Target, a TonB dependent receptor from Sphingomonadaceae: MRVRSTARGKSSGRQHLIARIGDTLNLGANDTYTHRDLDDPGNAAFQPTGVPTHKGFAYADWSPIERLHVVPNIDIASDRWTVNTAGTRYYRTGSYVLANLRIDYELIDGLVVGVGGRNLFNDTYQLADGFPEPGRSFFLSVKAQY

Starting minibinder: MIIDLFIRFYPGGFFVIYLILFSEDDDGKPYAQLTRYQFDNGRITKTYATFAIDDDDDDLDDDELFDYFEYLLR

The two are predicted to dock like this:
């Protein structure tokens, strides 16, 4: 029995752009493109779910003094296929634009503390059927290298 | 070895602690070990995951790993 006679793999690519402005400001952006060729011969409506065709990220990394980084950034995604809870209907959803901010400070060599916020404009979106993603959130971080 | 600790405060008053350890396998290839503790109204949920770090993604920052970890758990 052939379950996936037309099944294909997936292909993806990622591009980066970086601009440096003086000694204190770096700008960056990237885009990840993902395409999946997957079929379910027992279900003509089947679509591969969960992964957007395009997912992008753009940021400004501003270091007005040594050891300090102020990093406003945005996350962007196109929509993706999603399936209802019963598994019977596929539809497109989950596009978003999220504005974020991170502030990092290197307290001593090899120890960075940070604070930040995600989804600062409180955008409403879902990635899986019936599971809205969180609105605005905040974080604290500590990163150590030894 | 790099140790990364994140505490994220979600809407609705719960919070999550992420502990991320960056190390290398026996072949010298980088990988990450993530432990996630969710604290919600007195309930504690622990999740553990590992993933390889691709050499071509050497510019991956903590925000991308944070979002990737949340994606894997949904």
């Amino acid at each position: 029995m052939r379950v996936r006679s037309t099944a294909r793999g997936k292909s993806s690519g990622r591009q980066h752009l970086i601009a440096r402005i003086g000694d204190t400001l770096n700008l960056g952006a990237n885009d990840t493109y993902t395409h999946r060729d997957l079929d379910d011969p027992g279900n003509a409506a089947f679509q591969p779910t969960g992964v957007p065709t395009h997912k992008g990220f753009a940021y400004a990394d501003w270091s007005p003094i040594e050891r300090l980084h102020v990093v406003p950034n945005i996350d962007i995604a196109s929509d993706r296929w999603t399936v209802n809870t019963a598994g019977t209907r596929y539809y497109r959803t989950g596009s978003y634009v999220l504005a974020n901010l991170r502030i990092d400070y290197e307290l001593i060599d090899g120890l960075v503390v940070g604070v930040g916020g995600r989804n600062l404009f409180n955008d409403t979106y879902q990635l899986a059927d019936g599971f809205p993603e969180p609105g605005r959130s905040f974080f604290l971080s500590v990163k150590a290298q030894y | 070895m790099i140790i990364d600790l994140f505490i994220r405060f979600y809407p609705g008053g719960f919070f999550v602690i992420y502990l991320i350890l960056f190390s290398e396998d026996d072949d010298g290839k980088p990988y990450a070990q993530l432990t996630r503790y969710q604290f919600d109204n007195g309930r504690i949920t622990k999740t553990y995951a590992t993933f390889a770090i691709d050499d071509d993604d050497d510019d991956l920052d903590d925000d991308e790993l944070f979002d990737y970890f949340e994606y894997l758990l949904r």

All structures and binding effects below were computed rather than measured.

## Step 1

On the binder, p.Ile2Tyr/p.Leu5Arg/p.Ile7Ala/p.Leu60Gln was a large predicted loss for binding. In the parent's first strand, Ile2 lay against target Lys143 and Gln145, while Leu5 and Ile7 made backbone hydrogen bonds with target Val142 and Leu140. Loop residue Leu60 grazed target Arg14. The variant could not be placed reliably, so contacts could not identify the cause.

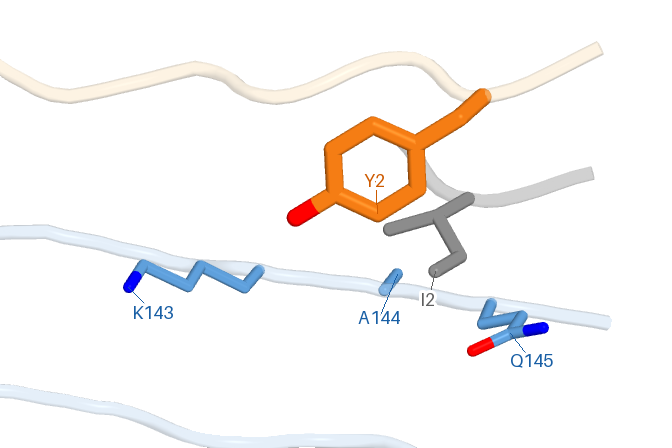
p.Ile2Tyr with target Lys143, Ala144 and Gln145, showing the old side chain in gray, the new in orange and target residues in blue. In every panel, a dashed line is a polar contact in that particular model; the text goes by what most predictions agree on, which may be fewer bonds.

## Step 2

Under p.Pro11Val/p.Asp63Pro/p.Asp67Asn, predicted affinity held about steady. Valine, which unlike proline has an amide hydrogen, made a backbone hydrogen bond with target Arg136. The binder shifted, and helix positions 63 and 67 lost their salt bridges to target Arg102 and Arg118. These effects may have offset each other. The parent was kept.

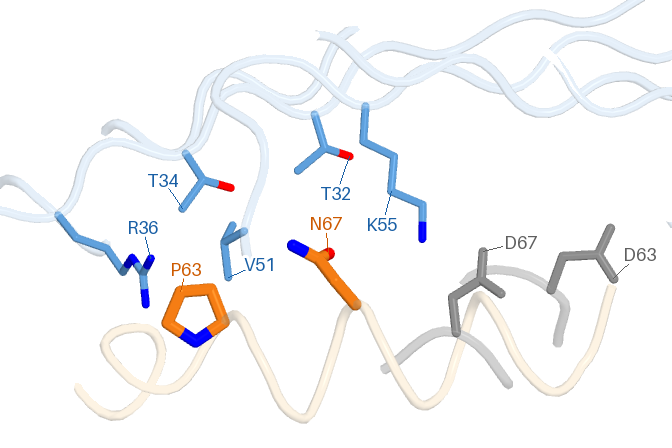
p.Asp63Pro/p.Asp67Asn, old binder overlaid on the new pose, with target Thr32, Thr34, Arg36, Val51 and Lys55.

## Step 3

Variant p.Arg8Leu roughly matched the parent in modelled affinity and was not retained. Leucine preserved the first strand's contact with target Phe139 and removed a positive charge near target Arg118, but gave up a hydrogen bond to target Ser137, plausibly an even trade.

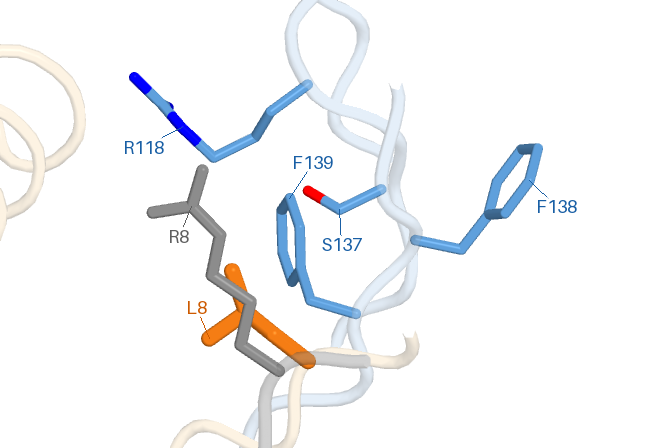
p.Arg8Leu with target Arg118, Ser137, Phe138 and Phe139.

## Step 4

Compared with the parent, p.Met1Gly was predicted to enhance affinity and was carried forward. Glycine lost methionine's side-chain contact with target Tyr146, kept the backbone pairing and added a hydrogen bond to target Gln145. A flexible terminus may have let the strand settle better as the pose shifted.

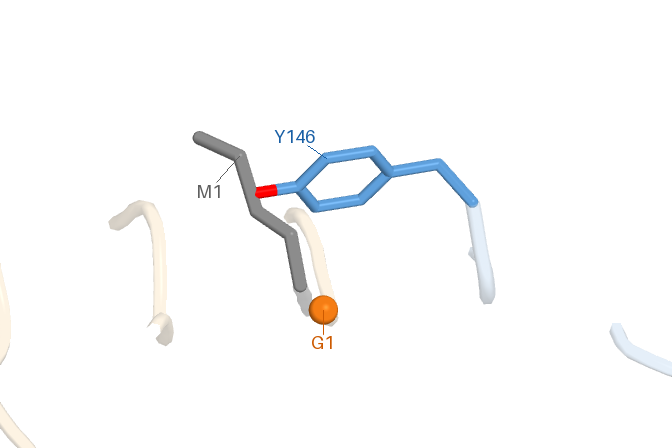
p.Met1Gly with target Tyr146.

## Step 5

p.Tyr10Lys was a predicted loss for binding and was dropped. Near the first strand's end, tyrosine had rested against target Pro134 and Ser137, whereas lysine reached only Pro134. A flat ring probably suited this proline-bearing loop better than a flexible, charged chain.

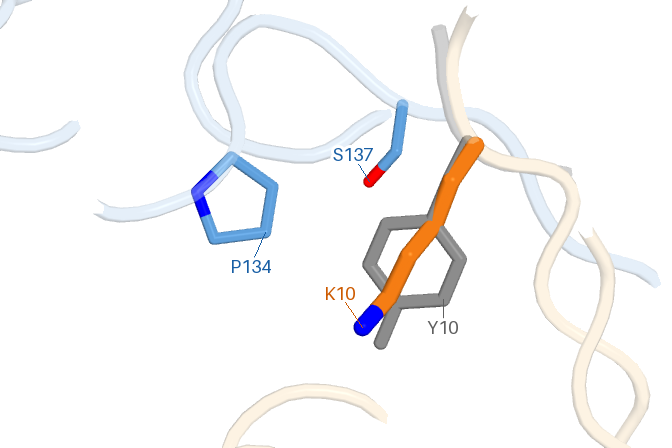
p.Tyr10Lys with target Pro134 and Ser137.

## Step 6

Under p.Asp63Glu, computed affinity went up, giving a new parent. Aspartate on the helix had by now only skimmed target Arg118 and Phe139. Glutamate lay against both and formed a salt bridge with target Arg102, suggesting that its extra carbon supplied useful reach. The binder also shifted, pairing its Glu64 with target Lys55.

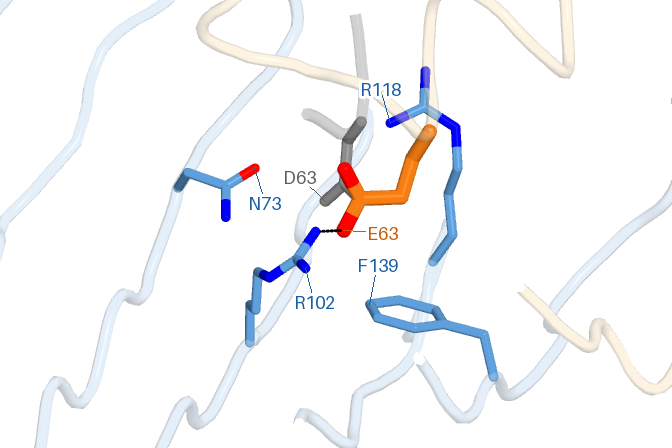
p.Asp63Glu with target Asn73, Arg102, Arg118 and Phe139.

## Step 7

Variant p.Ile2Thr/p.Asp4Glu/p.Tyr10Phe/p.Pro11Glu increased modelled affinity, and all four edits were kept. Binder positions 2 and 4 stayed against target Lys143, and Phe10 added target Ser137 to its Pro134 contact. Glu4 formed a salt bridge with target Arg102, and Glu11 exchanged proline's loop packing for one with target Arg136. Acids seemed to suit this basic surface, though this step isolated no edit.

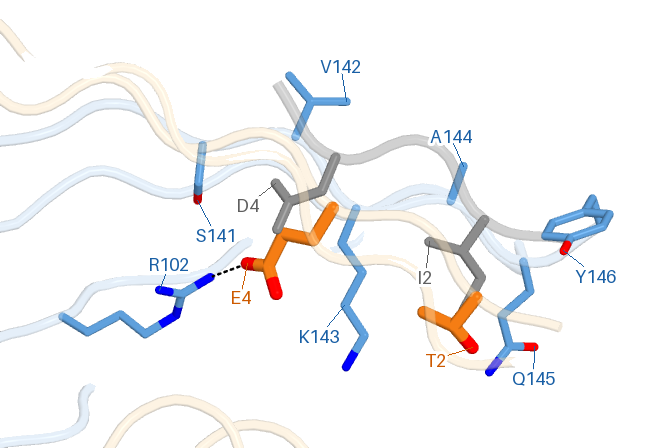
p.Ile2Thr/p.Asp4Glu with target Arg102 and Ser141 through Tyr146.

## Step 8

The reversion p.Thr2Ile was predicted to reduce affinity relative to the parent, so threonine stayed. Both residues touched target Lys143, leaving no local contact to explain the difference. The pose moved, however, separating binder Phe14 from target Pro134 and binder Asp57 from target Arg14.

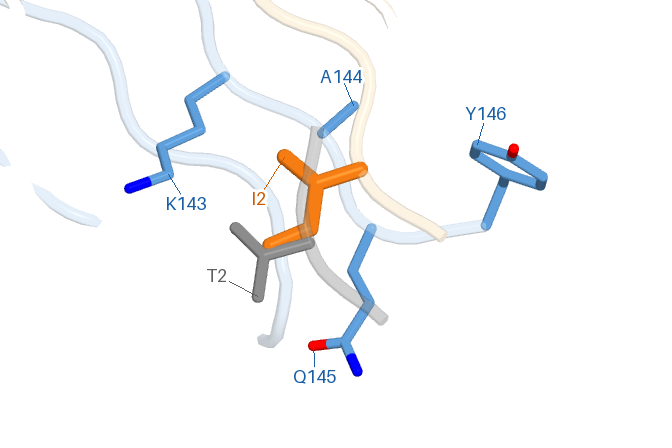
p.Thr2Ile with target Lys143 through Tyr146.

## Step 9

p.Gly1Phe/p.Glu4Tyr/p.Phe10Asn/p.Ser23Tyr was a modelled loss for binding and was discarded. Phe1 gained side-chain contact with target Tyr146, but Tyr4 could not keep the salt bridge to target Arg102, and Asn10 lost target Ser137. In the second strand, Tyr23 lost serine's faint contact with target Tyr146. Removing the acid or the position 10 ring could each have contributed.

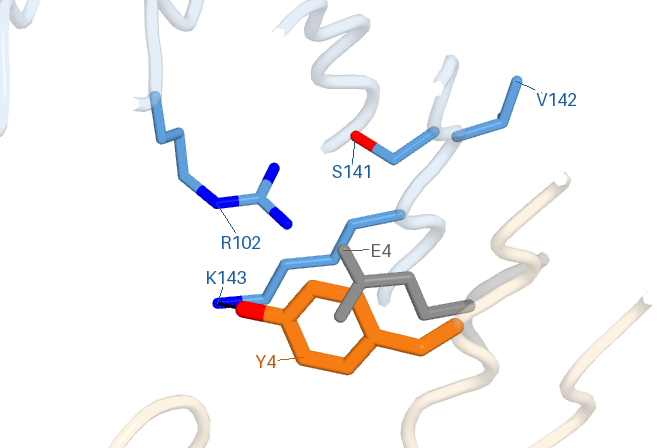
p.Glu4Tyr with target Arg102, Ser141, Val142 and Lys143.

## Step 10

Under p.Glu64Asp, predicted affinity went down, and the parent stood. From the helix, glutamate had hydrogen-bonded to target Asn30 and lain across target Phe57 and Tyr59. Aspartate held no lasting contact in the shifted pose. Since charge was unchanged, length was the likely requirement.

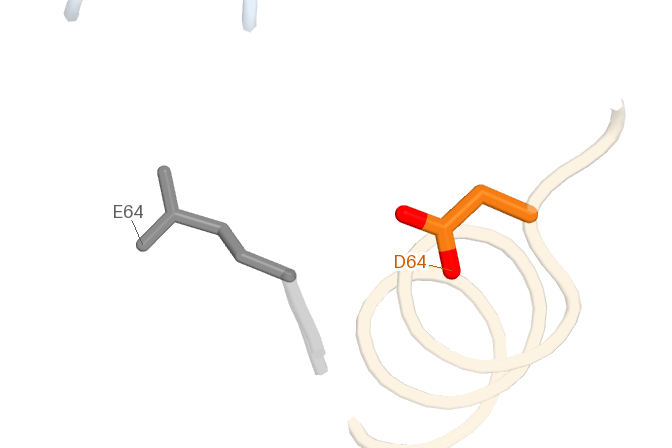
p.Glu64Asp, old binder overlaid on the new pose, with no target residue near enough to draw.

## Step 11

Variant p.Ile7Asp/p.Asp57Gln/p.Glu63Met sharply decreased computed affinity and was rejected. Asp7 lost the backbone pairing with target Leu140, Gln57 lost the loop's salt bridge to target Arg14, and position 63 moved from target Phe57 to Val71 and Arg102. Binder Gly1 and Ile3 also came unpaired as the pose changed. Aspartate favors strands poorly and may have disrupted the shared sheet, but it was not tested alone.

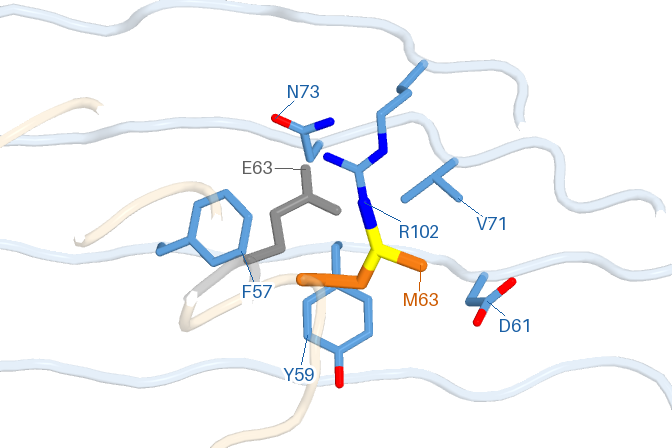
p.Glu63Met with target Phe57, Tyr59, Asp61, Val71, Asn73 and Arg102.

## Step 12

Compared with the parent, p.Asp59Ser was expected to reduce affinity and was set aside. Aspartate in the binder's loop had rested against target His16, which the smaller serine only brushed, perhaps weakening the loop's hold. Binder Tyr71 also lost contact with target Tyr96.

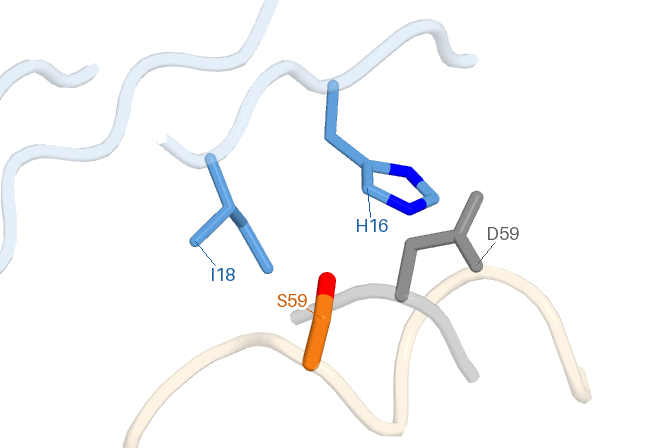
p.Asp59Ser, old binder overlaid on the new pose, with target His16 and Ile18.

## Step 13

p.Tyr71Glu was a predicted loss for binding, so tyrosine remained. This helix residue had nestled among target Pro52, Lys55, Tyr96 and Leu127 while hydrogen-bonding to target Arg80. Glutamate offered only a salt bridge to target Lys55, apparently a poor exchange for a ring that filled the site.

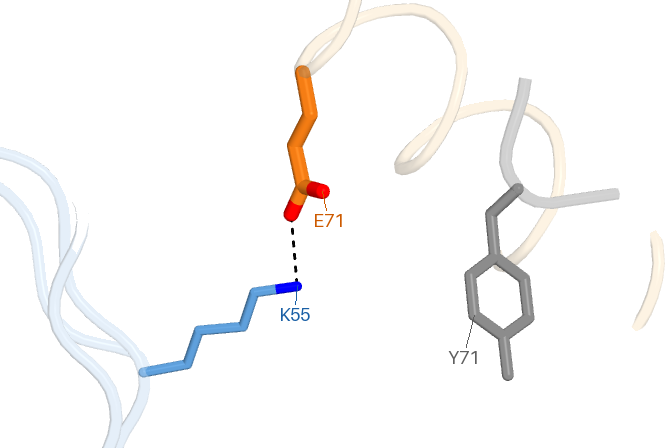
p.Tyr71Glu, old binder overlaid on the new pose, with target Lys55.

## Step 14

Under p.Ile3Ser/p.Arg8His/p.Asp61Asn, modelled affinity went up, and the variant became the parent. Ser3 kept its backbone pairing with target Ala144 and added a hydrogen bond to target Tyr146. Loop position 61 went from grazing target Tyr59 to hydrogen-bonding with it. His8 removed the like-charge pairing with target Arg118 while, unlike the earlier leucine, keeping the hydrogen bond to target Ser137. Any of these could have helped.

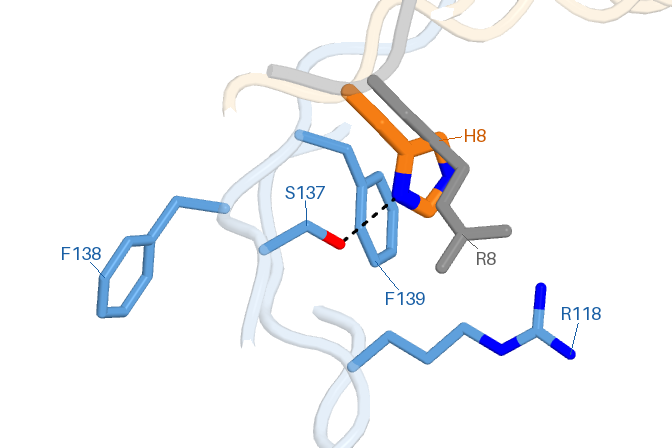
p.Arg8His with target Arg118, Ser137, Phe138 and Phe139.

## Step 15

Variant p.Glu4Thr/p.Phe14Met/p.Tyr18Asn greatly decreased predicted affinity and was not kept. Thr4 still touched target Lys143, but in the second strand Met14 lost the ring's contact with target Pro134, and Asn18 lost a marginal one with target Arg118. Binder Phe9 also left target Leu140. Removing two aromatics may have loosened the binder's sheet, though the edits could not be separated.

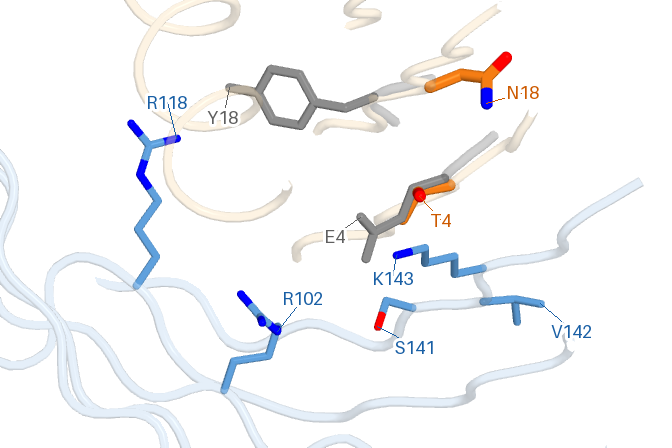
p.Glu4Thr/p.Tyr18Asn with target Arg102, Arg118, Ser141, Val142 and Lys143.

## Step 16

Compared with the parent, p.Phe6His/p.Phe14Val/p.Leu60Ser was predicted to reduce affinity severely and was dropped. His6 kept target Ser141 but lost Phe139, Val14 no longer reached target Pro134, and Ser60 gave up leucine's contacts with target Arg14, His16 and Asn30. The combined loss of nonpolar surface was a plausible cause.

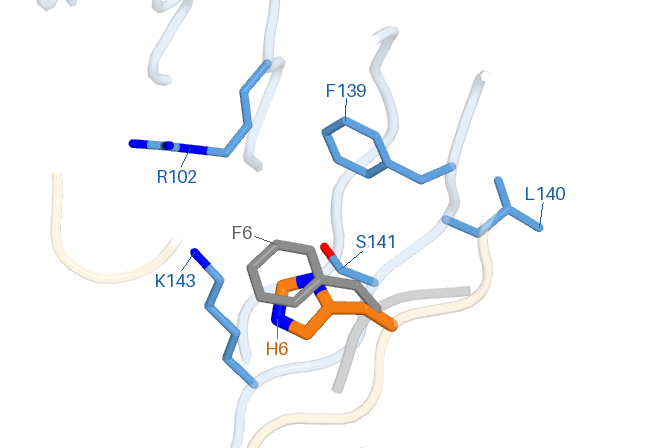
p.Phe6His with target Arg102, Phe139, Leu140, Ser141 and Lys143.

## Final design

The best design came from step 14, with a confidently modelled interface and far better predicted binding than the start: GTSELFIHFFEGGFFVIYLILFSEDDDGKPYAQLTRYQFDNGRITKTYATFAIDDDDDDLNDEELFDYFEYLLR

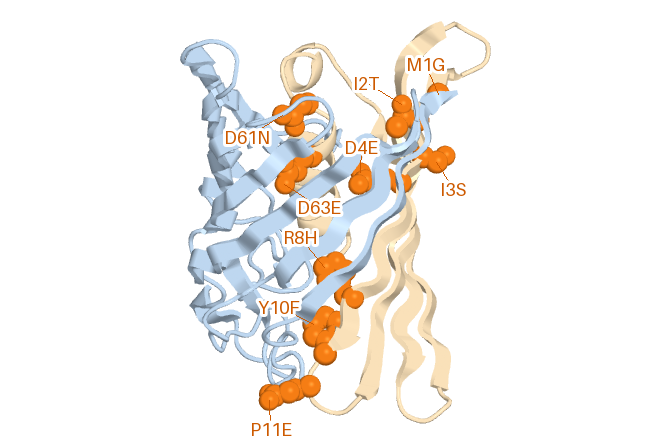
The final complex, target in pale blue and binder in pale orange, with side chains that differ from the start as orange spheres.

## What the target wants

The predictions favored a binder strand paired with target Phe138 through Tyr146 by the backbones of positions 1, 3, 5, 7 and 9. Along it, they preferred glycine at 1, threonine over isoleucine at 2, and an aromatic at 10 against target Pro134. Grouped edits gave weaker support for Ser3, His8 and Asn61 as hydrogen-bonding partners, and for Phe6, Phe14 and Leu60 as nonpolar contacts.

In the binder's loop and helix, the predictions favored aspartate at 59 beside target His16, the reach of glutamate at 63 and 64, both finally against target Phe57, and tyrosine at 71 in the site around target Tyr96. Acids complemented target Arg14, Lys55 and Arg118, although the salt bridges to target Arg102 and Arg136 did not persist. The changes to avoid were shortening side chains at 59 and 64, trading the rings at 10 or 71 for charges and, less certainly, placing charged residues at 5 or 7 in the paired strand.